Student: The target is a DUF192 domain-containing protein from Kordiimonadales, with this sequence: MAAFFVLSLLTVSGTVRGDAYNTELVVEKADGSKYAFATELALTTAQRNMGMMFRKKIAPNQGMLFIFKDSDFRRFWMRNTYIPLDIIYLKADGSIINIVANAEPRTDTGRPSEGKAKAVFEIAGGRAEELGIKVGDVIRHALLGNMKAAGSAAADNGR

The starting design is a 64-residue minibinder: EEEFLRELEEAQEKLSYEELEEIFQEFMEEFGPDIDPSMMSDEEKKSFFRAFEKYLIEKYKERK

Here is the predicted structure of the unmutated complex.
């Protein structure tokens, strides 16, 4: 109930930078260990195009989850992006397609997905290596449909 | 080229994040395509973001 109330109502005057990373995302490693990230969403075309541009820092437990309308091959880049990022391409079920590790700031090189991506998760450059995040691990988020929203039950009662 | 880059860096340093976000949203509403840059060729992305950068410099000068 609470996890998805945030996005459309938080504007410039009502949103402090600390609140932008206000959804929970969990990286579930193949060995069962889990790491939580405070995660900002990029859901509209404008939000996805803006991405992490102009941000001057990102904490080790923060990230941005981009969600697209369809799965397709993607090419992210670092133009106007000041901080190094790990770019994690995801299938619709949250499984990792590939990871572009430690993308260099202010570079125009297109960094492709190796398959059709429904979503992208960006975190501090080098963080995936620190945590051993790799292909085979799963990204879980309420908006990916693979993590329960707080206080909800995923019951289909035959209606 | 060097003057463009200098003006761009000044705009990016002097404008707040909120102002940068606002200007980008305005650009997208007025000139943005419906497709995501993640699906564009490198050349198409360069052209698109150069147009934004020119727009940003222009808006920065208007706000001075």
């Amino acid at each position: 109930m609470a996890a998805f109330f945030v996005l459309s109502l938080l504007t410039v005057s009502g949103t402090v930078r600390g609140d932008a990373y206000n959804t929970e995302l969990v990286v579930e490693k193949a060995d069962g260990s889990k790491y939580a990230f405070a995660t900002e969403l990029a859901l509209t075309t404008a939000q996805r195009n803006m991405g992490m541009m102009f941000r001057k820092k990102i904490a080790p437990n923060q990230g941005m989850l981009f969600i697209f309308k369809d799965s397709d091959f993607r090419r992210f880049w670092m133009r106007n992006t000041y901080i190094p990022l790990d770019i994690i391409y995801l299938k619709a079920d949250g499984s990792i397609i590939n990871i572009v590790a430690n993308a260099e700031p202010r570079t125009d090189t297109g960094r492709p997905s190796e398959g059709k991506a429904k979503a992208v998760f960006e975190i501090a450059g080098g963080r995936a290596e620190e945590l051993g995040i790799k292909v085979g691990d799963v990204i879980r988020h309420a908006l990916l449909g693979n993590m329960k929203a707080a206080g909800s039950a995923a019951a289909d009662n035959g209606r | 080229e060097e003057e463009f880059l200098r003006e761009l860096e000044e705009a990016q340093e002097k404008l707040s994040y909120e102002e940068l976000e606002e200007i980008f949203q305005e650009f997208m509403e007025e000139f943005g395509p419906d497709i995501d840059p993640s699906m564009m060729s490198d050349e198409e992305k360069k052209s698109f973001f150069r147009a934004f950068e020119k727009y940003l410099i222009e808006k920065y000068k208007e706000r001075k």

How does it sit on the target?

Tutor: It has no reliably predicted placement, so we cannot yet say what touches what. Every structure here is computed, and every effect on binding is a judgment drawn from how a model rates the interface, not a measurement.

Student: Take F49I/F52Y, in the binder's third helix, where neither phenylalanine has assignable contacts. True or false: relative to the start, this would favor binding.

Tutor: False; it is predicted to disfavor binding. The mutations trade one ring for a branched side chain and add a hydroxyl to the other, but the placement stays uncertain, so contacts cannot explain the loss.

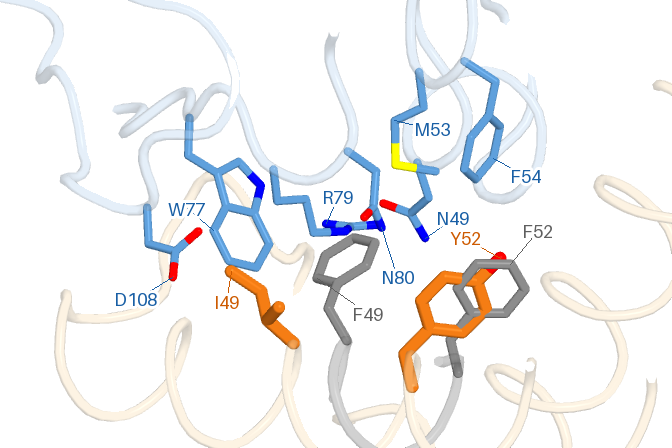
F49I/F52Y near target M53, F54 and R79, with old side chains gray, new ones orange and target residues blue. Dashes in these pictures mark polar contacts in a single prediction; some don't hold up in repeat predictions, and the text doesn't count them.

Student: What happens when the binder carries D36H/F52K? Neither D36, in a loop, nor F52 has a known partner.

Tutor: Binding probably deteriorates. An acid is removed and a hydrophobic ring becomes a positive charge, but with no dependable pose the cause is unclear.

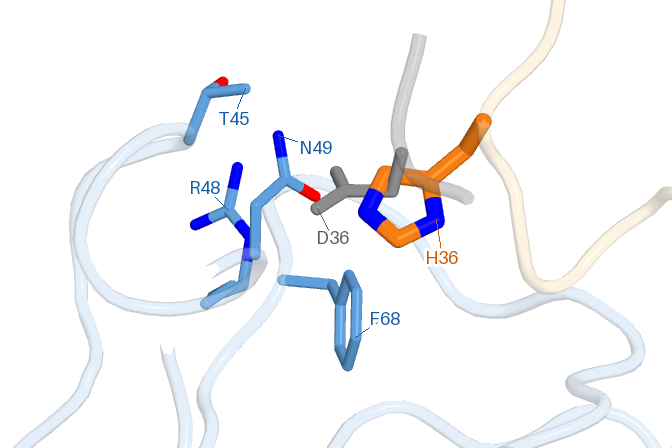
D36H, shown with target T45, R48, N49 and F68.

Student: Does E18Q/K46M make this a weaker binder? It removes charges from the second and third helices, again at positions without defined contacts.

Tutor: Not weaker, just about equivalent in the prediction. The binder still finds no definite seat, and the start remains our working design.

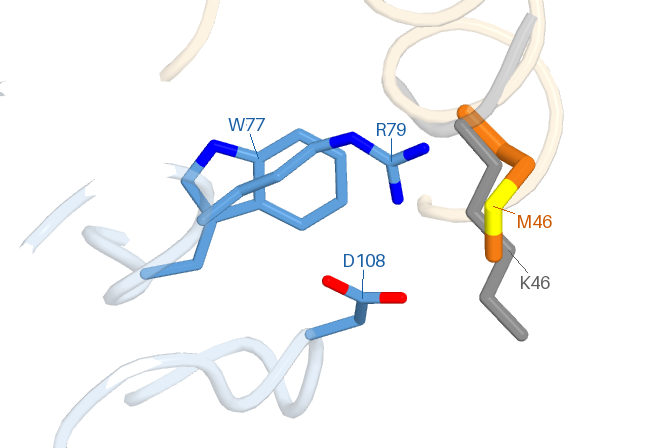
K46M, shown with target W77, R79 and D108.

Student: Evaluate P37V, at a loop proline with no established partner: better binder, worse binder, or equivalent?

Tutor: A far better binder, as modelled, and the new working design. A clear pose appears, with V37 resting against target N49 and making a backbone hydrogen bond to it. Proline restricts the backbone and lacks an amide hydrogen, so valine may let the loop adopt a shape and bonding pattern that suit the target.

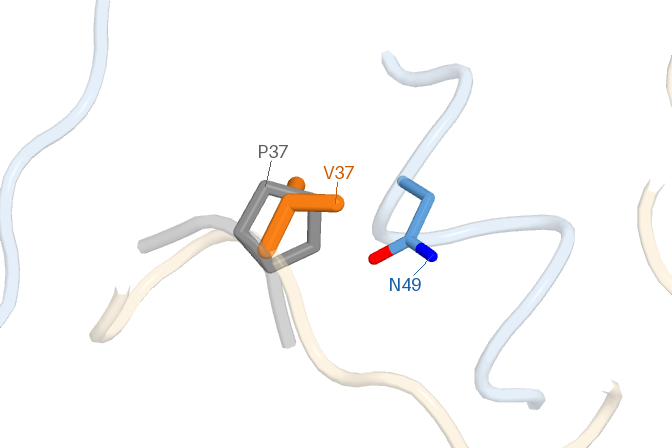
P37V beside target N49.

Student: In that pose, binder E21 lies against target M50, while binder E53 forms a salt bridge with target R79 and a hydrogen bond to target N80. What happens to binding in the E21M/E53I mutant?

Tutor: It likely falls sharply, and the pose becomes uncertain again. Isoleucine cannot reproduce those polar bonds, which is a plausible cause, though either mutation could contribute.

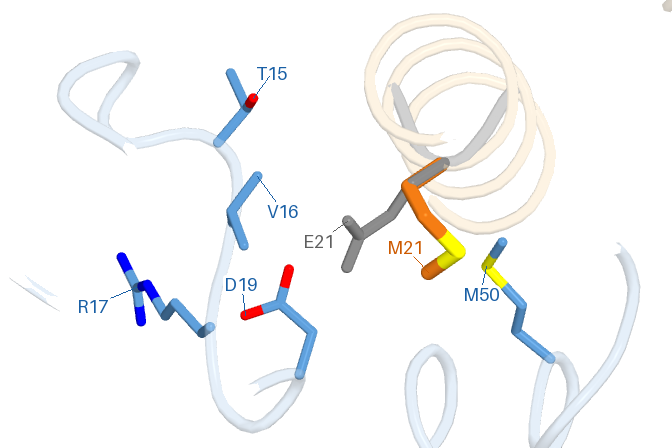
E21M laid onto the earlier design's pose, near target R17, D19 and M50.

Student: Binder F52 leans on target F54. True or false: F52Y alone would favor binding.

Tutor: False; predicted binding is essentially unaffected, so F52 stays. Tyrosine keeps the contact with target F54, suggesting that the ring does the work and the hydroxyl adds little.

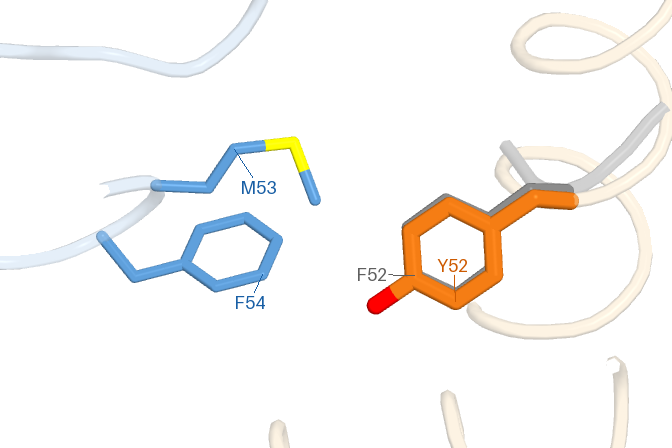
F52Y beside target M53 and F54.

Student: What happens when the binder carries Y17L/F48Y? Y17, in the second helix, packs against target M50, F54 and R55 and hydrogen-bonds to that arginine. Binder F48 only grazes target N49.

Tutor: Binding probably deteriorates greatly. L17 still meets target F54 and R55 but loses M50 and the hydrogen bond, while Y48 has no lasting partner. Other contacts rearrange, and binder D36 loses its salt bridge to target R74. Leucine may be a poor substitute for tyrosine's reach and hydroxyl, but F48Y could share the blame.

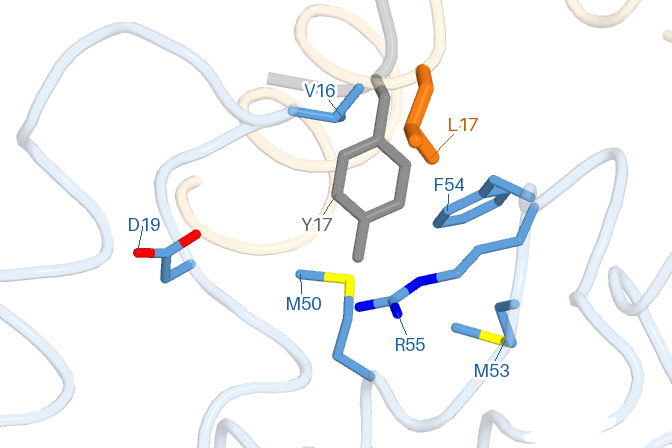
Y17L beside target M50, F54 and R55.

Student: Binder D42, in the third helix, pairs with target R75 and hydrogen-bonds to the backbone of target G110. I wonder whether D42S weakens binding.

Tutor: Yes, it is predicted to be much weaker. Serine merely brushes target R75, W77, D108 and G110, and binder M28 loses touch with target T45. A short, neutral side chain probably cannot hold this patch around an arginine.

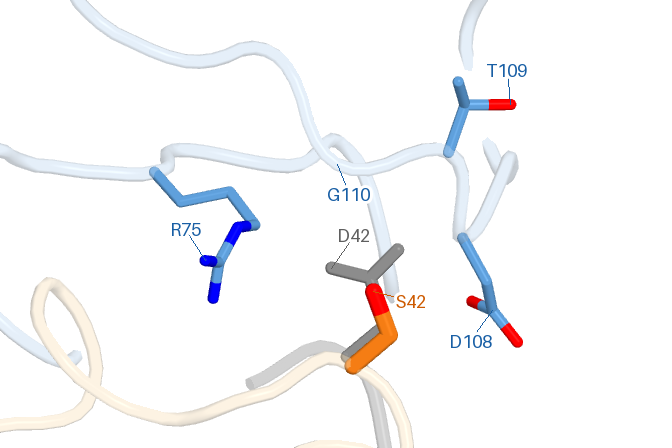
D42S beside target R75, D108 and G110.

Student: Evaluate Y17F/D36T: better, worse, or equivalent? It alters the tyrosine on target M50, F54 and R55, and the aspartate paired with target R74.

Tutor: Far worse, by prediction. F17 preserves the packing but not the hydrogen bond, and T36 only skims target N49, F68 and R74. Binder Q12 also slips off target F54. Losing the polar bonds probably matters, although their separate costs are unknown.

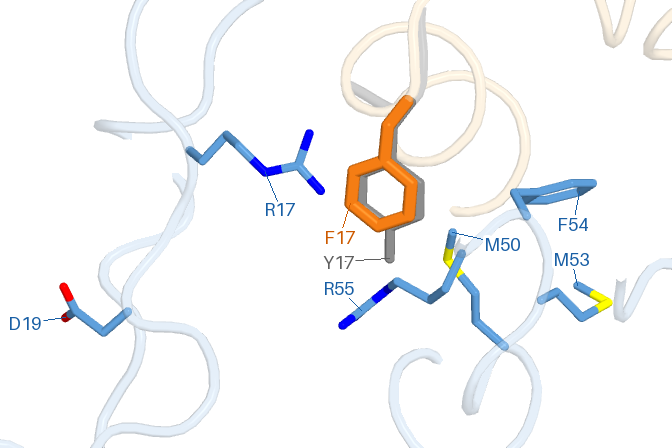
Y17F beside target M50, F54 and R55.

Student: What happens to binding in the Q25L/M28T mutant? In the binder's second helix, Q25 has no persistent contact, while M28 lies across target T45, A46 and N49.

Tutor: It likely drops a long way. L25 picks up target M50, but T28 makes no stable contact, and binder Q12 and Y17 lose some of theirs. Threonine may be too short to reach the target helix, and it is less favorable within a helix than methionine. Neither mutation is isolated here.

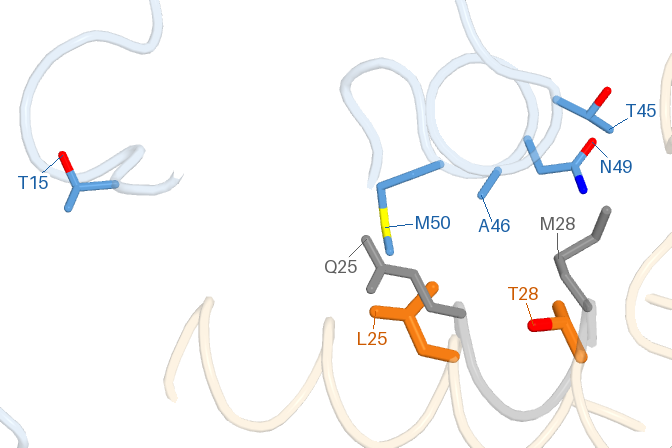
Q25L/M28T beside target T45, A46, N49 and M50.

Student: Binder F24 nestles against target N49, M50 and M53, and binder M39, in the loop, touches target D72. True or false: F24A/M39K would favor binding.

Tutor: False; it is expected to disfavor binding strongly, and no trustworthy pose remains. Alanine probably leaves a gap against the target's methionines, though the new lysine may also disturb the loop.

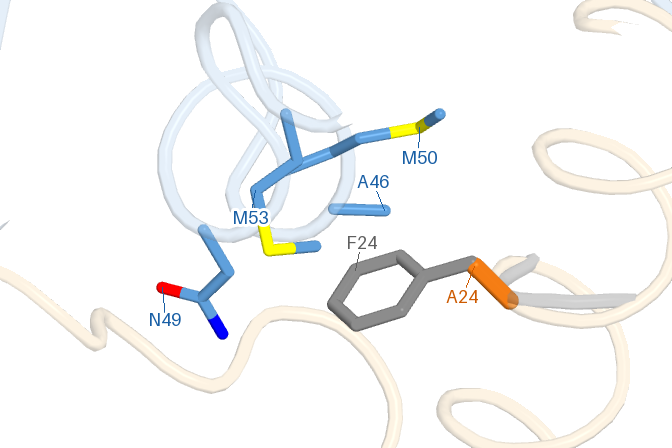
F24A laid onto the earlier design's pose, near target N49, M50 and M53.

Student: What happens when the binder carries E21K, reversing the charge that rests on target M50?

Tutor: Binding probably deteriorates. K21 still touches target M50, but the pose shifts: binder Y17 leaves that methionine, and binder Q12 swaps its hydrogen bond to target Y82 for bonds to target K56 and R106. A positive charge may suit this region poorly, though the local contact does not show why.

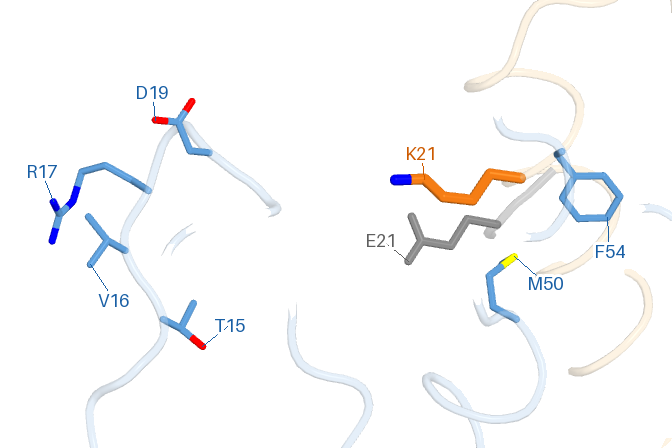
E21K, shown with target R17, D19, M50 and F54.

Student: Binder K45 packs against target W77 and hydrogen-bonds to the backbone of target R75, close to that residue's positive charge. Can you tell me whether K45W makes a weaker binder?

Tutor: Not weaker, just equivalent as computed, so it is not kept. W45 spreads over target W77, R79 and D108. Broader packing and relief of repulsion may offset the lost hydrogen bonds, both the lysine's and that from binder D42 to target G110.

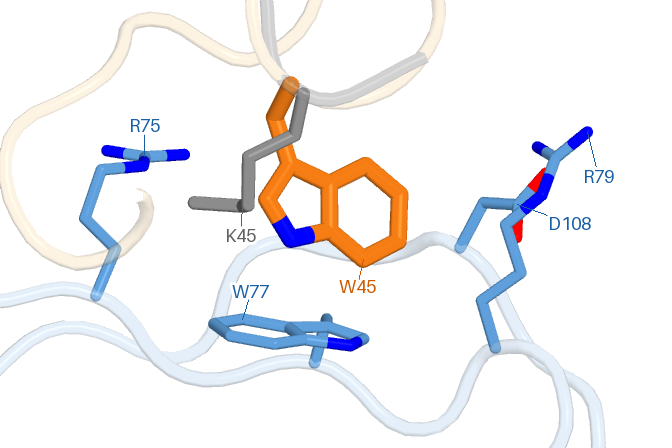
K45W beside target R75, W77, R79 and D108.

Student: Binder E18 has no regular partner. Binder S38 tucks against target F68, R74 and F76, hydrogen-bonds to R74 there, and pairs backbone to backbone with target R75. Evaluate E18I/S38E: better, worse, or equivalent?

Tutor: Worse, in the prediction. I18 stays unengaged. E38 keeps target F68 and gains a salt bridge to target R74, but loses the backbone pairing and the contact with target F76. A small residue may fit this strand edge better, although E18I could contribute.

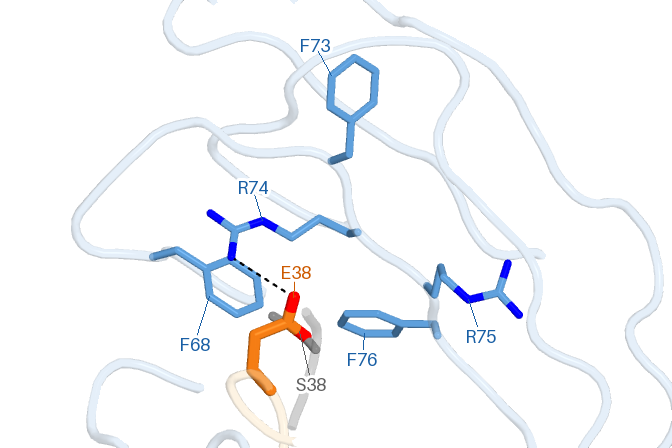
S38E beside target F68, R74, R75 and F76.

Student: What happens to binding in the E18K/K45M mutant? It changes that unengaged glutamate and the lysine next to target R75 and W77.

Tutor: It likely goes up, and this becomes the working design. M45 lies against target W77, R79 and D108, while K18 has no consistent contact. Methionine may supply packing without repelling the target's arginines. Yet tryptophan reaches the same residues with no predicted gain, so E18K may matter too.

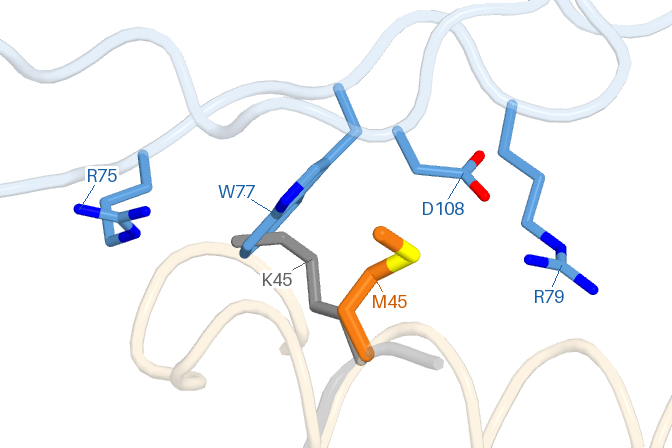
K45M beside target R75, W77, R79 and D108.

Student: True or false: relative to this working design, D36E/E53Q would favor binding. D36 pairs with target R74, and E53 with target R79 while also bonding to target N80.

Tutor: False; modelled binding is far poorer. E36 turns to a salt bridge with target R48 and rests on target F68. Q53 hydrogen-bonds to target R79 and N80 but has no charge. Even conservative swaps can be costly, perhaps because length matters at one site or charge at the other.

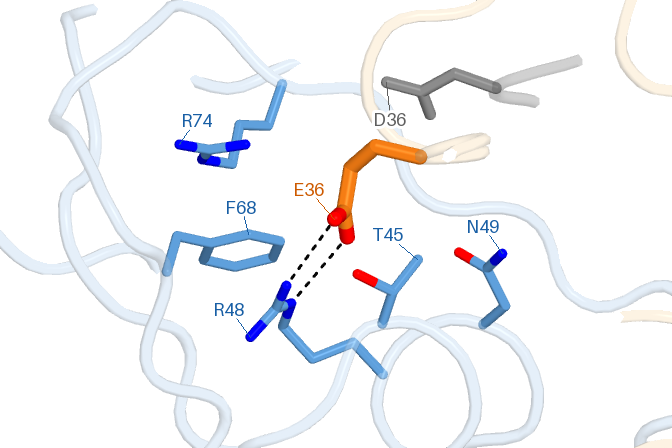
D36E beside target R48, F68 and R74.

Student: What happens when the binder carries Y17D/F49L? Y17 still covers target M50, F54 and R55, and F49 sits against target M53 and R79.

Tutor: Binding probably deteriorates severely. D17 abandons that patch for a salt bridge with target K56, and L49 meets target W77 and R79 but loses M53. The new charge pair apparently cannot make up for removing both aromatic rings.

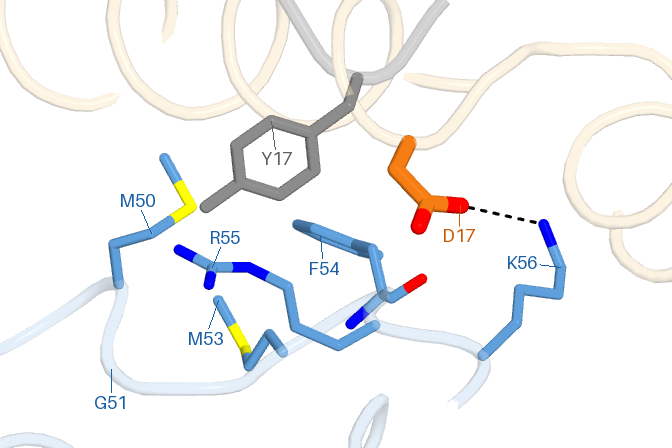
Y17D beside target M50, F54, R55 and K56.

Student: Is M40L/D42E a weaker binder? M40, in the loop, hardly reaches target R75, while D42 bonds to target R75 and G110.

Tutor: Not weaker, just equivalent by prediction, so the working design stands. L40 brushes target R75 and W77. E42 gives up the aspartate's bonds but packs against target W77, to which binder V37 gains a backbone hydrogen bond. The salt bridge thus seems replaceable when other contacts compensate, which serine apparently fails to achieve.

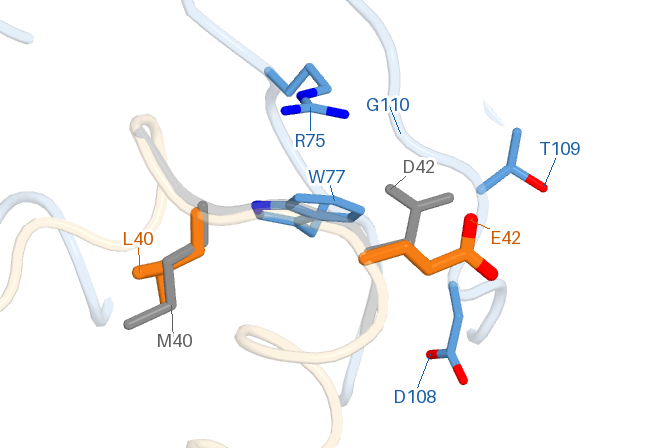
M40L/D42E beside target R75, W77 and G110.

Student: Evaluate D36Y, replacing the partner of target R74: better, worse, or equivalent?

Tutor: A far worse binder, as computed. Y36 rests on target T45 and the salt bridge is gone. This single mutation supports the inference that a short acid suits the site, in keeping with the paired mutants carrying threonine or glutamate.

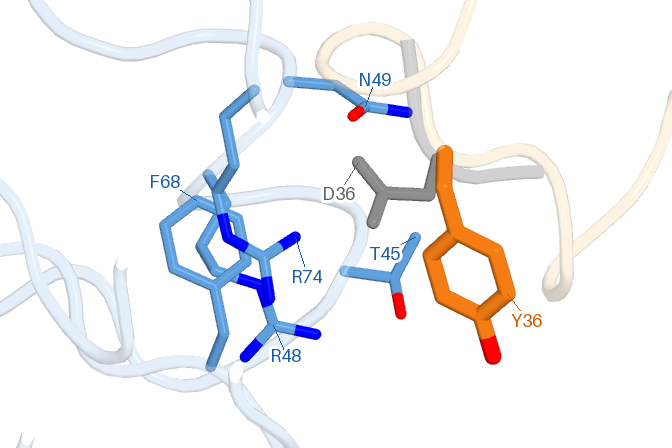
D36Y beside target T45, R48 and R74.

Student: Which design comes out best overall?

Tutor: The one carrying E18K/P37V/K45M, which has a confidently modelled interface and far better predicted binding than the start: EEEFLRELEEAQEKLSYKELEEIFQEFMEEFGPDIDVSMMSDEEMKSFFRAFEKYLIEKYKERK

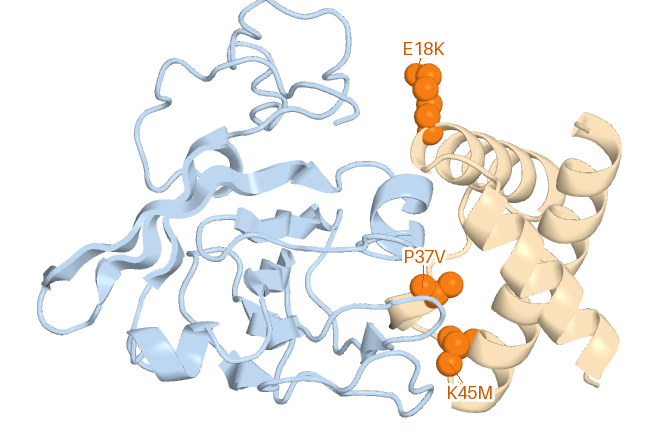
The final complex, with the target pale blue, the binder pale orange and the E18K/P37V/K45M side chains as orange spheres.

Student: So what does this target want from a binder?

Tutor: In the binder's loop, the predictions favor valine over proline at 37, against target N49; aspartate at 36, for target R74; and a small serine at 38, pairing with the backbone of target R75.

Along the helices, they favor large hydrophobic side chains. Binder Y17, F24, F49 and F52 cover the patch formed by target M50, M53 and F54, with tyrosine tolerated at 52, while binder M28 reaches target T45 and A46. Methionine at 45, against target W77, is favored together with lysine at 18. Acids are preferred at binder 42, near target R75 and W77, and at 53, opposite target R79.

The predictions argue against serine at 42, lysine at 21 and tyrosine at 36. They also discourage shrinking the hydrophobic side chains at 17, 24, 28 and 49, enlarging 38 or neutralizing 53, though that evidence comes from paired mutations.